Nanobody design against a DUF2691 domain-containing protein from Bacillaceae

Target sequence: MKRGVRFLIPDEKSSDQKMGDILQPIPCSWYKWDIGFTETYCYKENEITDDSIFGEQDVLDGNELKRLVNDQTYFAIFVELKAFPKIATVSDIVDYEDFVNSECEIVVLLIDCGYVDVYCKDIQLTEDVCHYAQQKGYTNIEYIDENDERTKMYVW

Starting nanobody, numbered sequentially rather than by an antibody scheme: QVQLVESGGGLVQAGGSLRLSCAASGSIFSISNMGWYRQAPGKQREVVATSSSSGLILYADSVKGRFTISRDNDKNTVDLQMNNLKPEDTADYYCRAIDVGLWPFPGEYWGQGTQVTVSS

Backbone model:
């Protein structure tokens, strides 16, 4: 069972790694987005800062999410985004079982500057993201399935 | 529970050099980013330099060419070589690490800091 898709963004020649490119195949405007932990470094007045590109907001409308990731210059190290239907109550999601049992439809993780996991309940969206990654020239593209160790409980 | 221990701070004359070291220990899963931040009295904390495990290195513009960050992924250490120090580099310097091996709960860890004073 396909739980999502993961890939690596290989272009180290560009210092700008835009979440907007990652989000392009995703219908962000259909959802509100719970902003998880983020680590970004952006320019303000010619200085690099560790202020979040999302500001202090915990939940963003999908159009605002797209504006923020497209309209700023930044480096992204870690970004966690969780999509909920606009009328849903945002809930805490701590593992894959929580995701499945919640109203959350999509989880996007950018990890370590270039590894991306996209978990989708919609199988067609999973396929669309996979095809987009191929067309974009991303590498290490693979489906996430029920045997994936990252979606099981982590052992301390 | 990751612990960060900084060392190497002190008093130095302008134009001098110091090397800061930071070591991560404890229950470490996978550290993605380590770096140095500083806070001068009465000012907000600011990023100085960071190094990701994948090789991305960032410097504040004010320290480029003078400071060099280096990282040992096997030892989970990060060092900051600070050359040509200026009085405006005077601050408490903090090590920071992000442990991201656990979905969806990254751990953010800070050291207690080490003081750097640069006299004119």
């Amino acid at each position: 069972m396909k739980r999502g898709v993961r890939f690596l963004i290989p272009d180290e020649k560009s210092s700008d790694q835009k979440m907007g490119d990652i989000l392009q195949p995703i219908p962000c405007s259909w959802y509100k987005w719970d902003i998880g932990f983020t680590e970004t470094y952006c320019y303000k007045e010619n200085e690099i800062t560790d202020d979040s590109i999302f500001g202090e907001q915990d939940v963003l409308d999908g159009n605002e999410l797209k504006r923020l990731v497209n309209d700023q210059t930044y480096f992204a190290i870690f970004v966690e985004l969780k999509a909920f239907p606009k009328i849903a109550t945002v809930s805490d999601i701590v593992d894959y079982e929580d995701f499945v049992n919640s109203e959350c439809e999509i989880v996007v993780l950018l990890i370590d500057c270039g590894y991306v996991d996209v978990y989708c309940k919609d199988i067609q969206l999973t396929e669309d993201v996979c095809h987009y990654a191929q067309q974009k020239g991303y590498t290490n593209i693979e489906y996430i399935d029920e045997n994936d160790e990252r979606t099981k409980m982590y052992v301390w | 529970q990751v612990q960060l221990v900084e060392s190497g701070g002190g008093l130095v004359q302008a134009g001098g050099s110091l090397r800061l070291s930071c070591a991560a220990s404890g229950s470490i899963f996978s550290i993605s980013n380590m770096g140095w931040y500083r806070q001068a009295p009465g000012k907000q904390r600011e990023v100085v330099a960071t190094s990701s495990s994948s090789g991305l290195i960032l410097y504040a513009d004010s320290v480029k060419g003078r400071f060099t960050i280096s990282r040992d992924n096997d030892k989970n250490t990060v060092d900051l070589q600070m050359n040509n120090l200026k009085p405006e580099d005077t601050a408490d310097y903090y090590c920071r690490a992000i442990d991201v091996g656990l979905w969806p709960f990254p751990g953010e860890y800070w050291g207690q800091g080490t003081q750097v004073t640069v006299s004119s």

All structures and binding effects described here are computed, not measured.

Round 1 mutates the binder's CDR2: threonine 50 to phenylalanine, serine 53 to asparagine and tyrosine 59 to threonine. Thr50 rests against target Tyr41, Ser53 hydrogen-bonds to target Asp112, and Tyr59 grazes target Ile48. Predicted binding is weaker, and the starting design remains the incumbent. No reliable pose emerges. Crowding by the new ring is plausible, but the mutations cannot be separated.

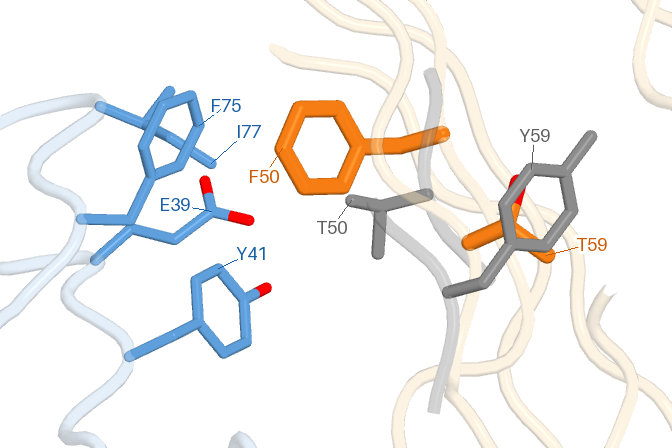
Threonine 50 to phenylalanine and tyrosine 59 to threonine near target Tyr41 and Phe75, with old side chains gray, new ones orange and target residues blue. The close-ups each come from a single predicted structure, whose polar contacts are dashed; the description keeps to bonds found in a majority of the models.

Round 2 changes CDR2 leucine 58, which lies against target Tyr41 and Phe75, to methionine. The mutation is predicted to be tolerated, without displacing the incumbent. Methionine reaches the same rings, suggesting that another flexible hydrophobic side chain can serve here.

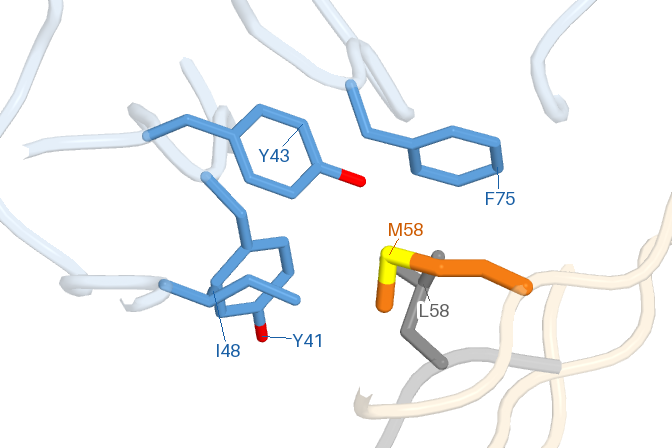
Leucine 58 to methionine beside target Tyr41, Ile48 and Phe75.

Round 3 takes CDR3 isoleucine 98, in contact with target Phe37, to valine. The variant is predicted to bind more tightly and becomes the incumbent. Valine keeps that contact, and binder Leu58 gains one with target Ile48. The smaller side chain may let the binder seat more comfortably.

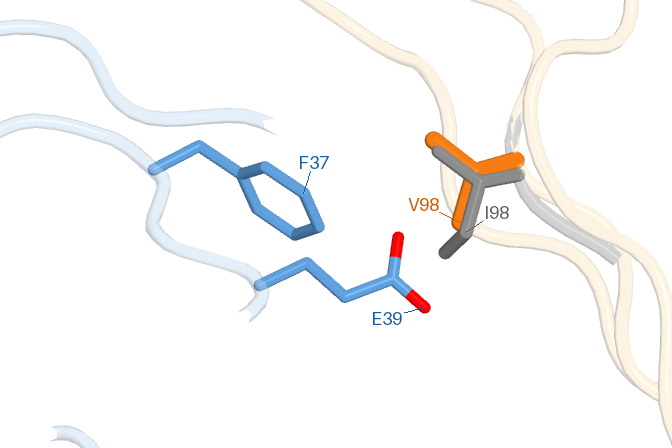
Isoleucine 98 to valine near target Phe37 and Glu39.

Round 4 pairs serine 52 to aspartate with leucine 56 to alanine in CDR2. Ser52 skims target Asp112 and Cys113, while Leu56 covers target Phe75 and Cys113. Predicted binding is much weaker, with no dependable pose. Repulsion from Asp112, lost packing at position 56, or both could be responsible.

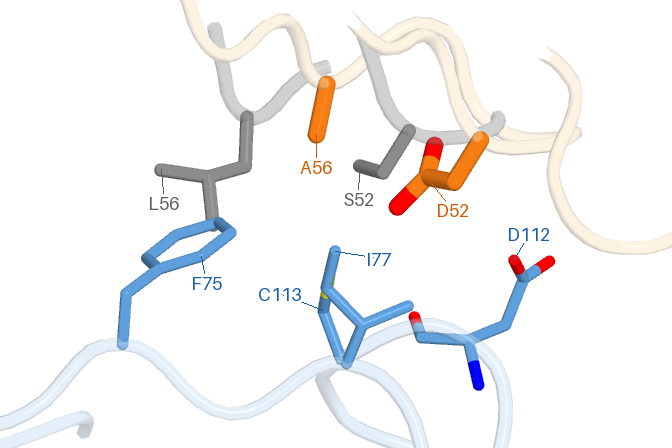
Serine 52 to aspartate and leucine 56 to alanine near target Phe75, Asp112 and Cys113.

Round 5 converts CDR2 serine 54, hydrogen-bonded to the backbone of target Asp112, to threonine. The predicted effect is neutral, and the incumbent stays. Threonine only brushes target Asp11, Asp112 and Tyr115, but binder Ser53 gains a backbone hydrogen bond to Asp112, which may compensate.

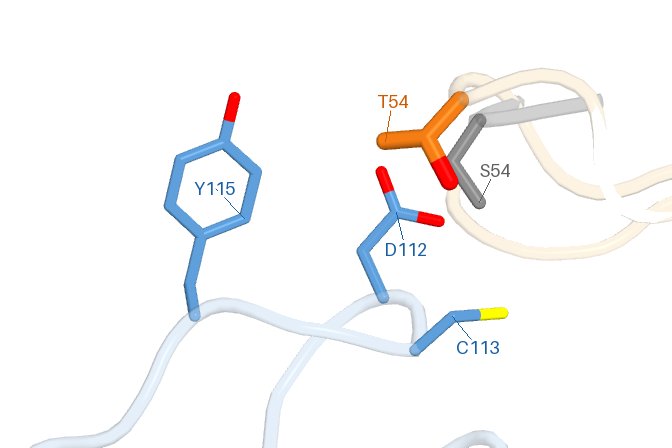
Serine 54 to threonine beside target Asp112 and Tyr115.

Round 6 changes CDR2 leucine 58, now nestled against target Tyr41, Ile48 and Phe75, to arginine. This is predicted to be severely damaging, and the pose becomes uncertain. Since methionine is tolerated, the likely problem is a long, charged side chain in a hydrophobic patch.

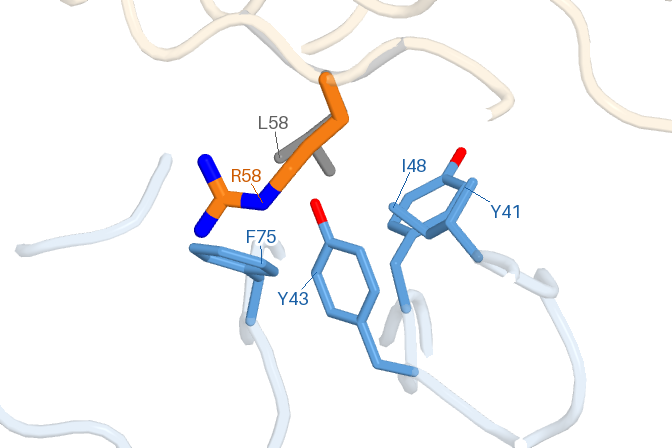
Leucine 58 to arginine, laid onto the earlier pose, among target Tyr41, Ile48 and Phe75.

Round 7 mutates CDR2 threonine 50, which leans on target Tyr41, to serine. The variant is inferior by the score. Serine hardly reaches the ring, so threonine's methyl group probably supplies useful packing in this pose.

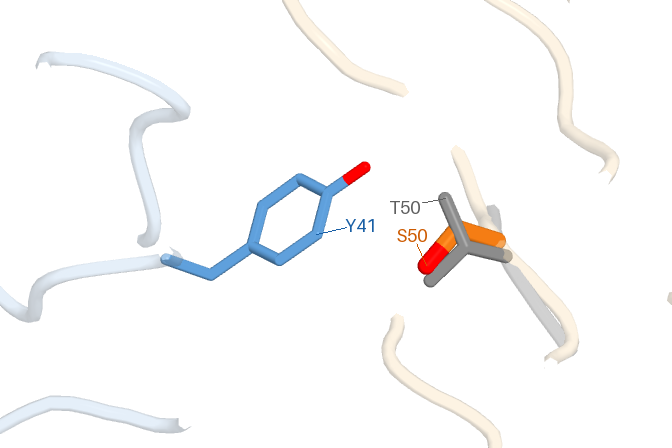
Threonine 50 to serine beside target Tyr41.

Round 8 combines asparagine 33 to histidine in CDR1 with leucine 102 to glycine in CDR3. Asn33 hydrogen-bonds to target Glu39 and touches Ile77, while Leu102 only grazes target Met153 and Val155. Predicted binding is stronger, and both mutations enter the incumbent. In a shifted pose, His33 lies against target Ile77 and Phe78 and hydrogen-bonds to Asp112, while Gly102 makes little contact. Binder Tyr37 switches its hydrogen bond from target Tyr41 to Glu39, and binder Thr50 moves from Tyr41 to Ile77. Histidine's polar ring seems suited to this mixed surface, though glycine's flexibility may also contribute.

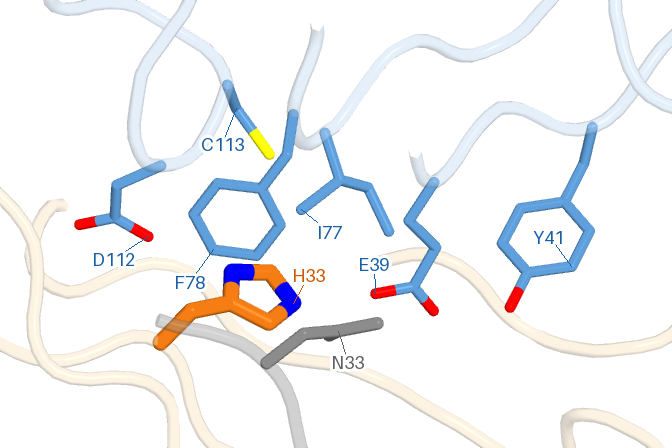
Asparagine 33 to histidine near target Glu39, Ile77, Phe78 and Asp112.

Round 9 introduces serine 30 to aspartate in CDR1 and glycine 101 to lysine in CDR3. Ser30 has no lasting contact, and Gly101 just reaches target Arg150. Predicted binding is essentially unchanged, so neither is kept. Asp30 stays clear and Lys101 merely brushes target Met153, suggesting that both positions are peripheral.

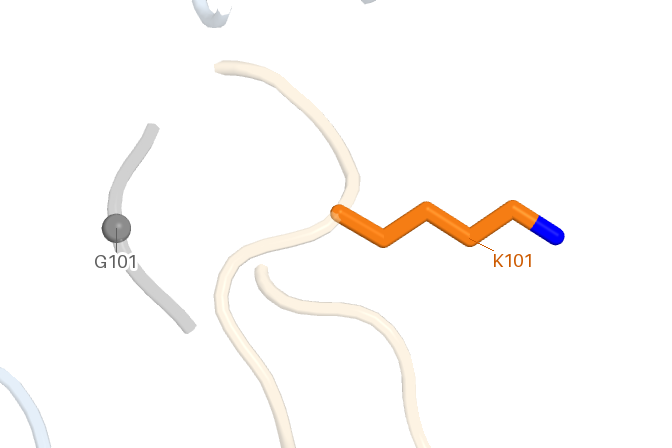
Glycine 101 to lysine, with the old binder laid onto the new pose and no target residue close enough to draw.

Round 10 changes CDR1 histidine 33 to phenylalanine and CDR3 phenylalanine 105 to methionine. His33 engages target Ile77, Phe78 and Asp112, and Phe105 sits against target Phe37, Phe78, Glu80 and Ile111. The predicted effect is strongly negative. The pose moves, Phe33 touches Ile77 and Asp112 without a hydrogen bond, and Met105 finds no stable partner. Losing either the polar link or the aromatic packing could explain this.

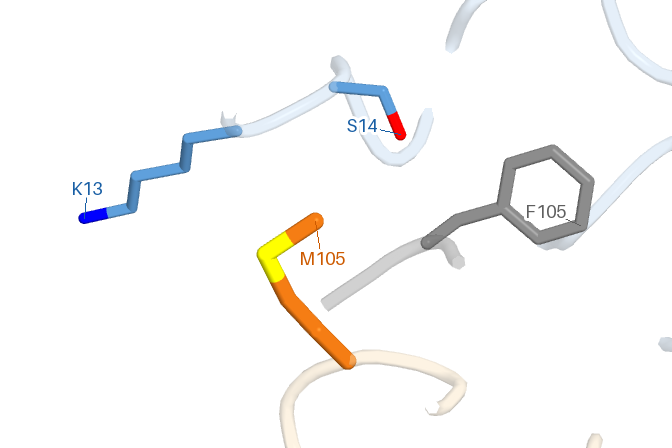
Phenylalanine 105 to methionine near target Lys13 and Ser14, with the old binder laid onto the new pose.

Round 11 makes histidine 33 to asparagine in CDR1, plus proline 106 to leucine and glutamate 108 to proline in CDR3. His33 holds its bond to target Asp112, Pro106 rests on target Phe37, and Glu108 grazes that ring. The variant is predicted to bind more weakly. Asn33 bonds to target Glu39 instead, Leu106 leaves Phe37, and Pro108 barely meets it. Those lost contacts or an altered loop shape may outweigh a new hydrogen bond from binder Trp103 to target Glu80.

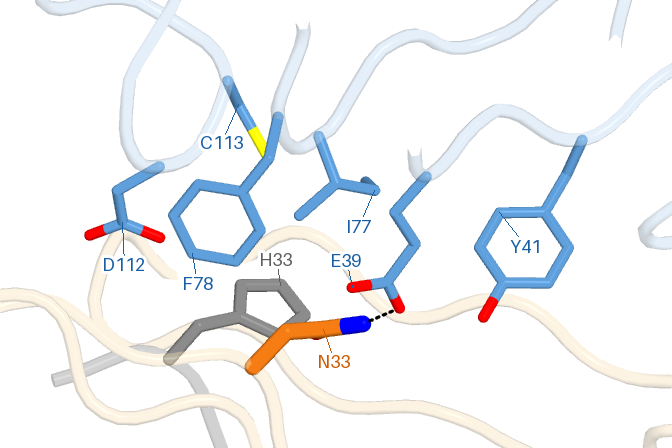
Histidine 33 to asparagine near target Glu39, Ile77 and Asp112.

Round 12 joins histidine 33 to asparagine with two CDR2 mutations, serine 52 to arginine and leucine 56 to threonine. His33 and Ser52 both contact target Asp112, while Ser52 and Leu56 share Cys113 and Leu56 also covers Phe75. By the score, the result is far inferior. With no trustworthy pose, crowding by arginine is only one possible cause.

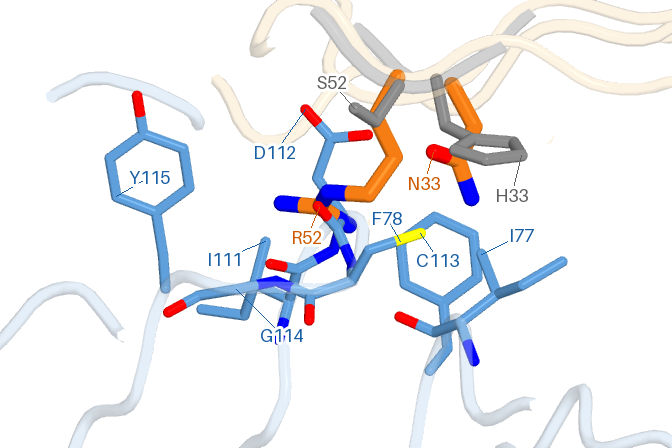
Serine 52 to arginine and histidine 33 to asparagine, laid onto the earlier pose, near target Ile77, Asp112 and Cys113.

Round 13 tries CDR1 isoleucine 31 to threonine with serine 52 to arginine and leucine 56 to serine. Ile31 brushes target Asp112, and the two CDR2 residues flank target Cys113. Predicted binding is far weaker. The binder shifts, Thr31 loses contact, and Arg52 scarcely touches Asp112 despite their opposite charges. Ser56 hydrogen-bonds to target Asp11 and keeps Phe75, but neither CDR2 residue now packs against Cys113, which may be the main cost.

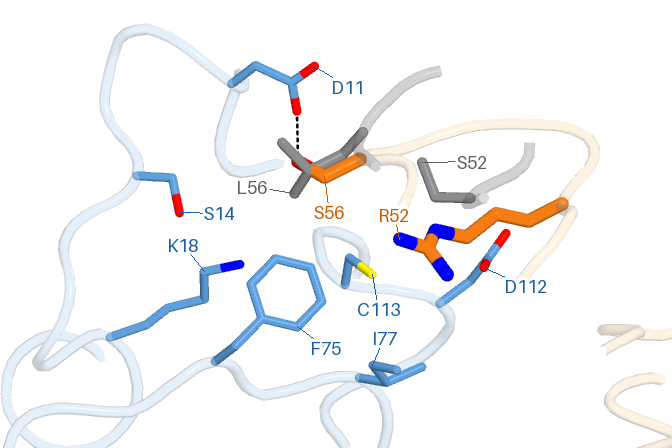
Serine 52 to arginine and leucine 56 to serine near target Asp11, Phe75, Asp112 and Cys113.

Round 14 mutates CDR2 leucine 56 to glutamate, and CDR3 valine 100 to phenylalanine and tryptophan 103 to asparagine. On the target, Leu56 covers Phe75 and Cys113, Val100 meets Ile111, and Trp103 contacts Asp95, Tyr96, Phe99, Val107 and Tyr119. The combination is predicted to be advantageous and becomes the incumbent. In a new pose, Glu56 retains leucine's partners and adds a salt bridge to target Lys18 and a hydrogen bond to Ser14, despite the nearby negative Asp11. Phe100 spreads across target Phe78, Ile111 and Asp112, while Asn103 has no steady contact. The gains at 56 and 100 plausibly offset the lost tryptophan packing, but no mutation is isolated.

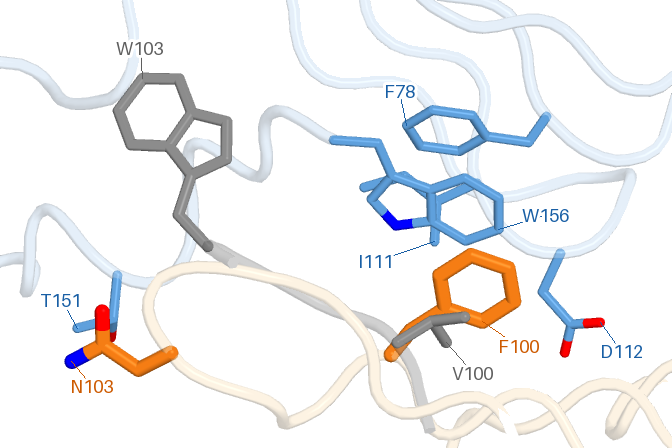
Tryptophan 103 to asparagine and valine 100 to phenylalanine near target Phe78, Ile111 and Trp156, with the old binder laid onto the new pose.

Round 15 changes CDR1 histidine 33 to asparagine and CDR3 asparagine 103 to tryptophan. His33 touches target Ile77 and bonds to Asp112, whereas Asn103 is unengaged. The predicted effect is negative, and the incumbent stands. The pose shifts, with Asn33 bonding to target Glu39 and Tyr41, and Trp103 meeting target Glu80, Ile93, Val94 and Tyr154. Binder Ser52 loses target Asp112 and Cys113, and binder Ile31 loses Tyr115, so the new contacts may come at the expense of more useful ones.

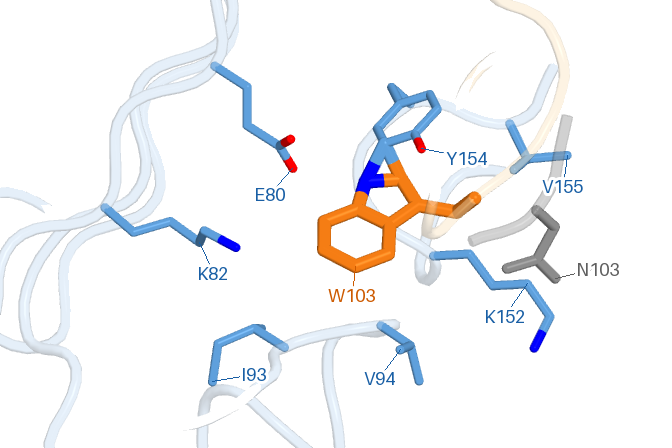
Asparagine 103 to tryptophan near target Glu80, Ile93, Val94 and Tyr154, with the old binder laid onto the new pose.

The best design comes from round 14 and carries His33, Glu56, Val98, Phe100, Gly102 and Asn103. Its modelled interface is confident, and its predicted binding is much stronger than the starting design's.

Final sequence: QVQLVESGGGLVQAGGSLRLSCAASGSIFSISHMGWYRQAPGKQREVVATSSSSGEILYADSVKGRFTISRDNDKNTVDLQMNNLKPEDTADYYCRAVDFGGNPFPGEYWGQGTQVTVSS

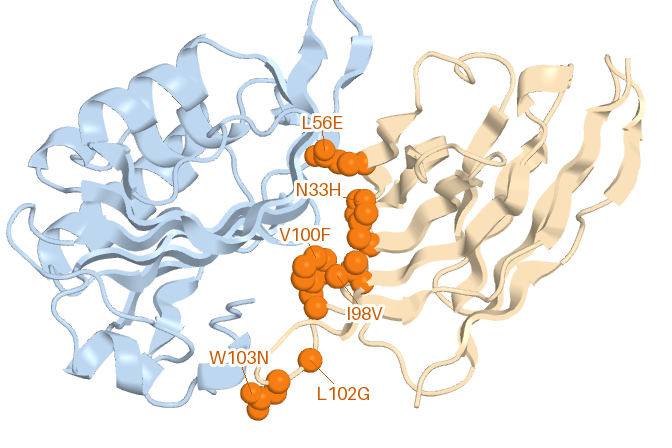
The final complex, with the target pale blue, the binder pale orange and side chains that differ from the start as orange spheres.

The predictions favor a binder that gathers around target Asp112 and Cys113, with histidine at 33, serines at 52 and 53, and Ile31 reaching target Tyr115. Every variant replacing His33 or Ser52 fares worse, although always alongside other mutations. Position 56 appears to want enough length to cover target Phe75 and Cys113, with glutamate also reaching Lys18. Position 58 favors leucine or methionine against the patch around target Tyr41 and Phe75.

In CDR3, the favored design has Arg96 paired with target Glu39, valine at 98, Phe100 on target Phe78 and Ile111, and Phe105 on target Val155 and Trp156. Tryptophan at 103 appears dispensable. The predictions argue against arginine at 58 and serine at 50 and, less directly, against charged residues at 52 and short side chains at 56.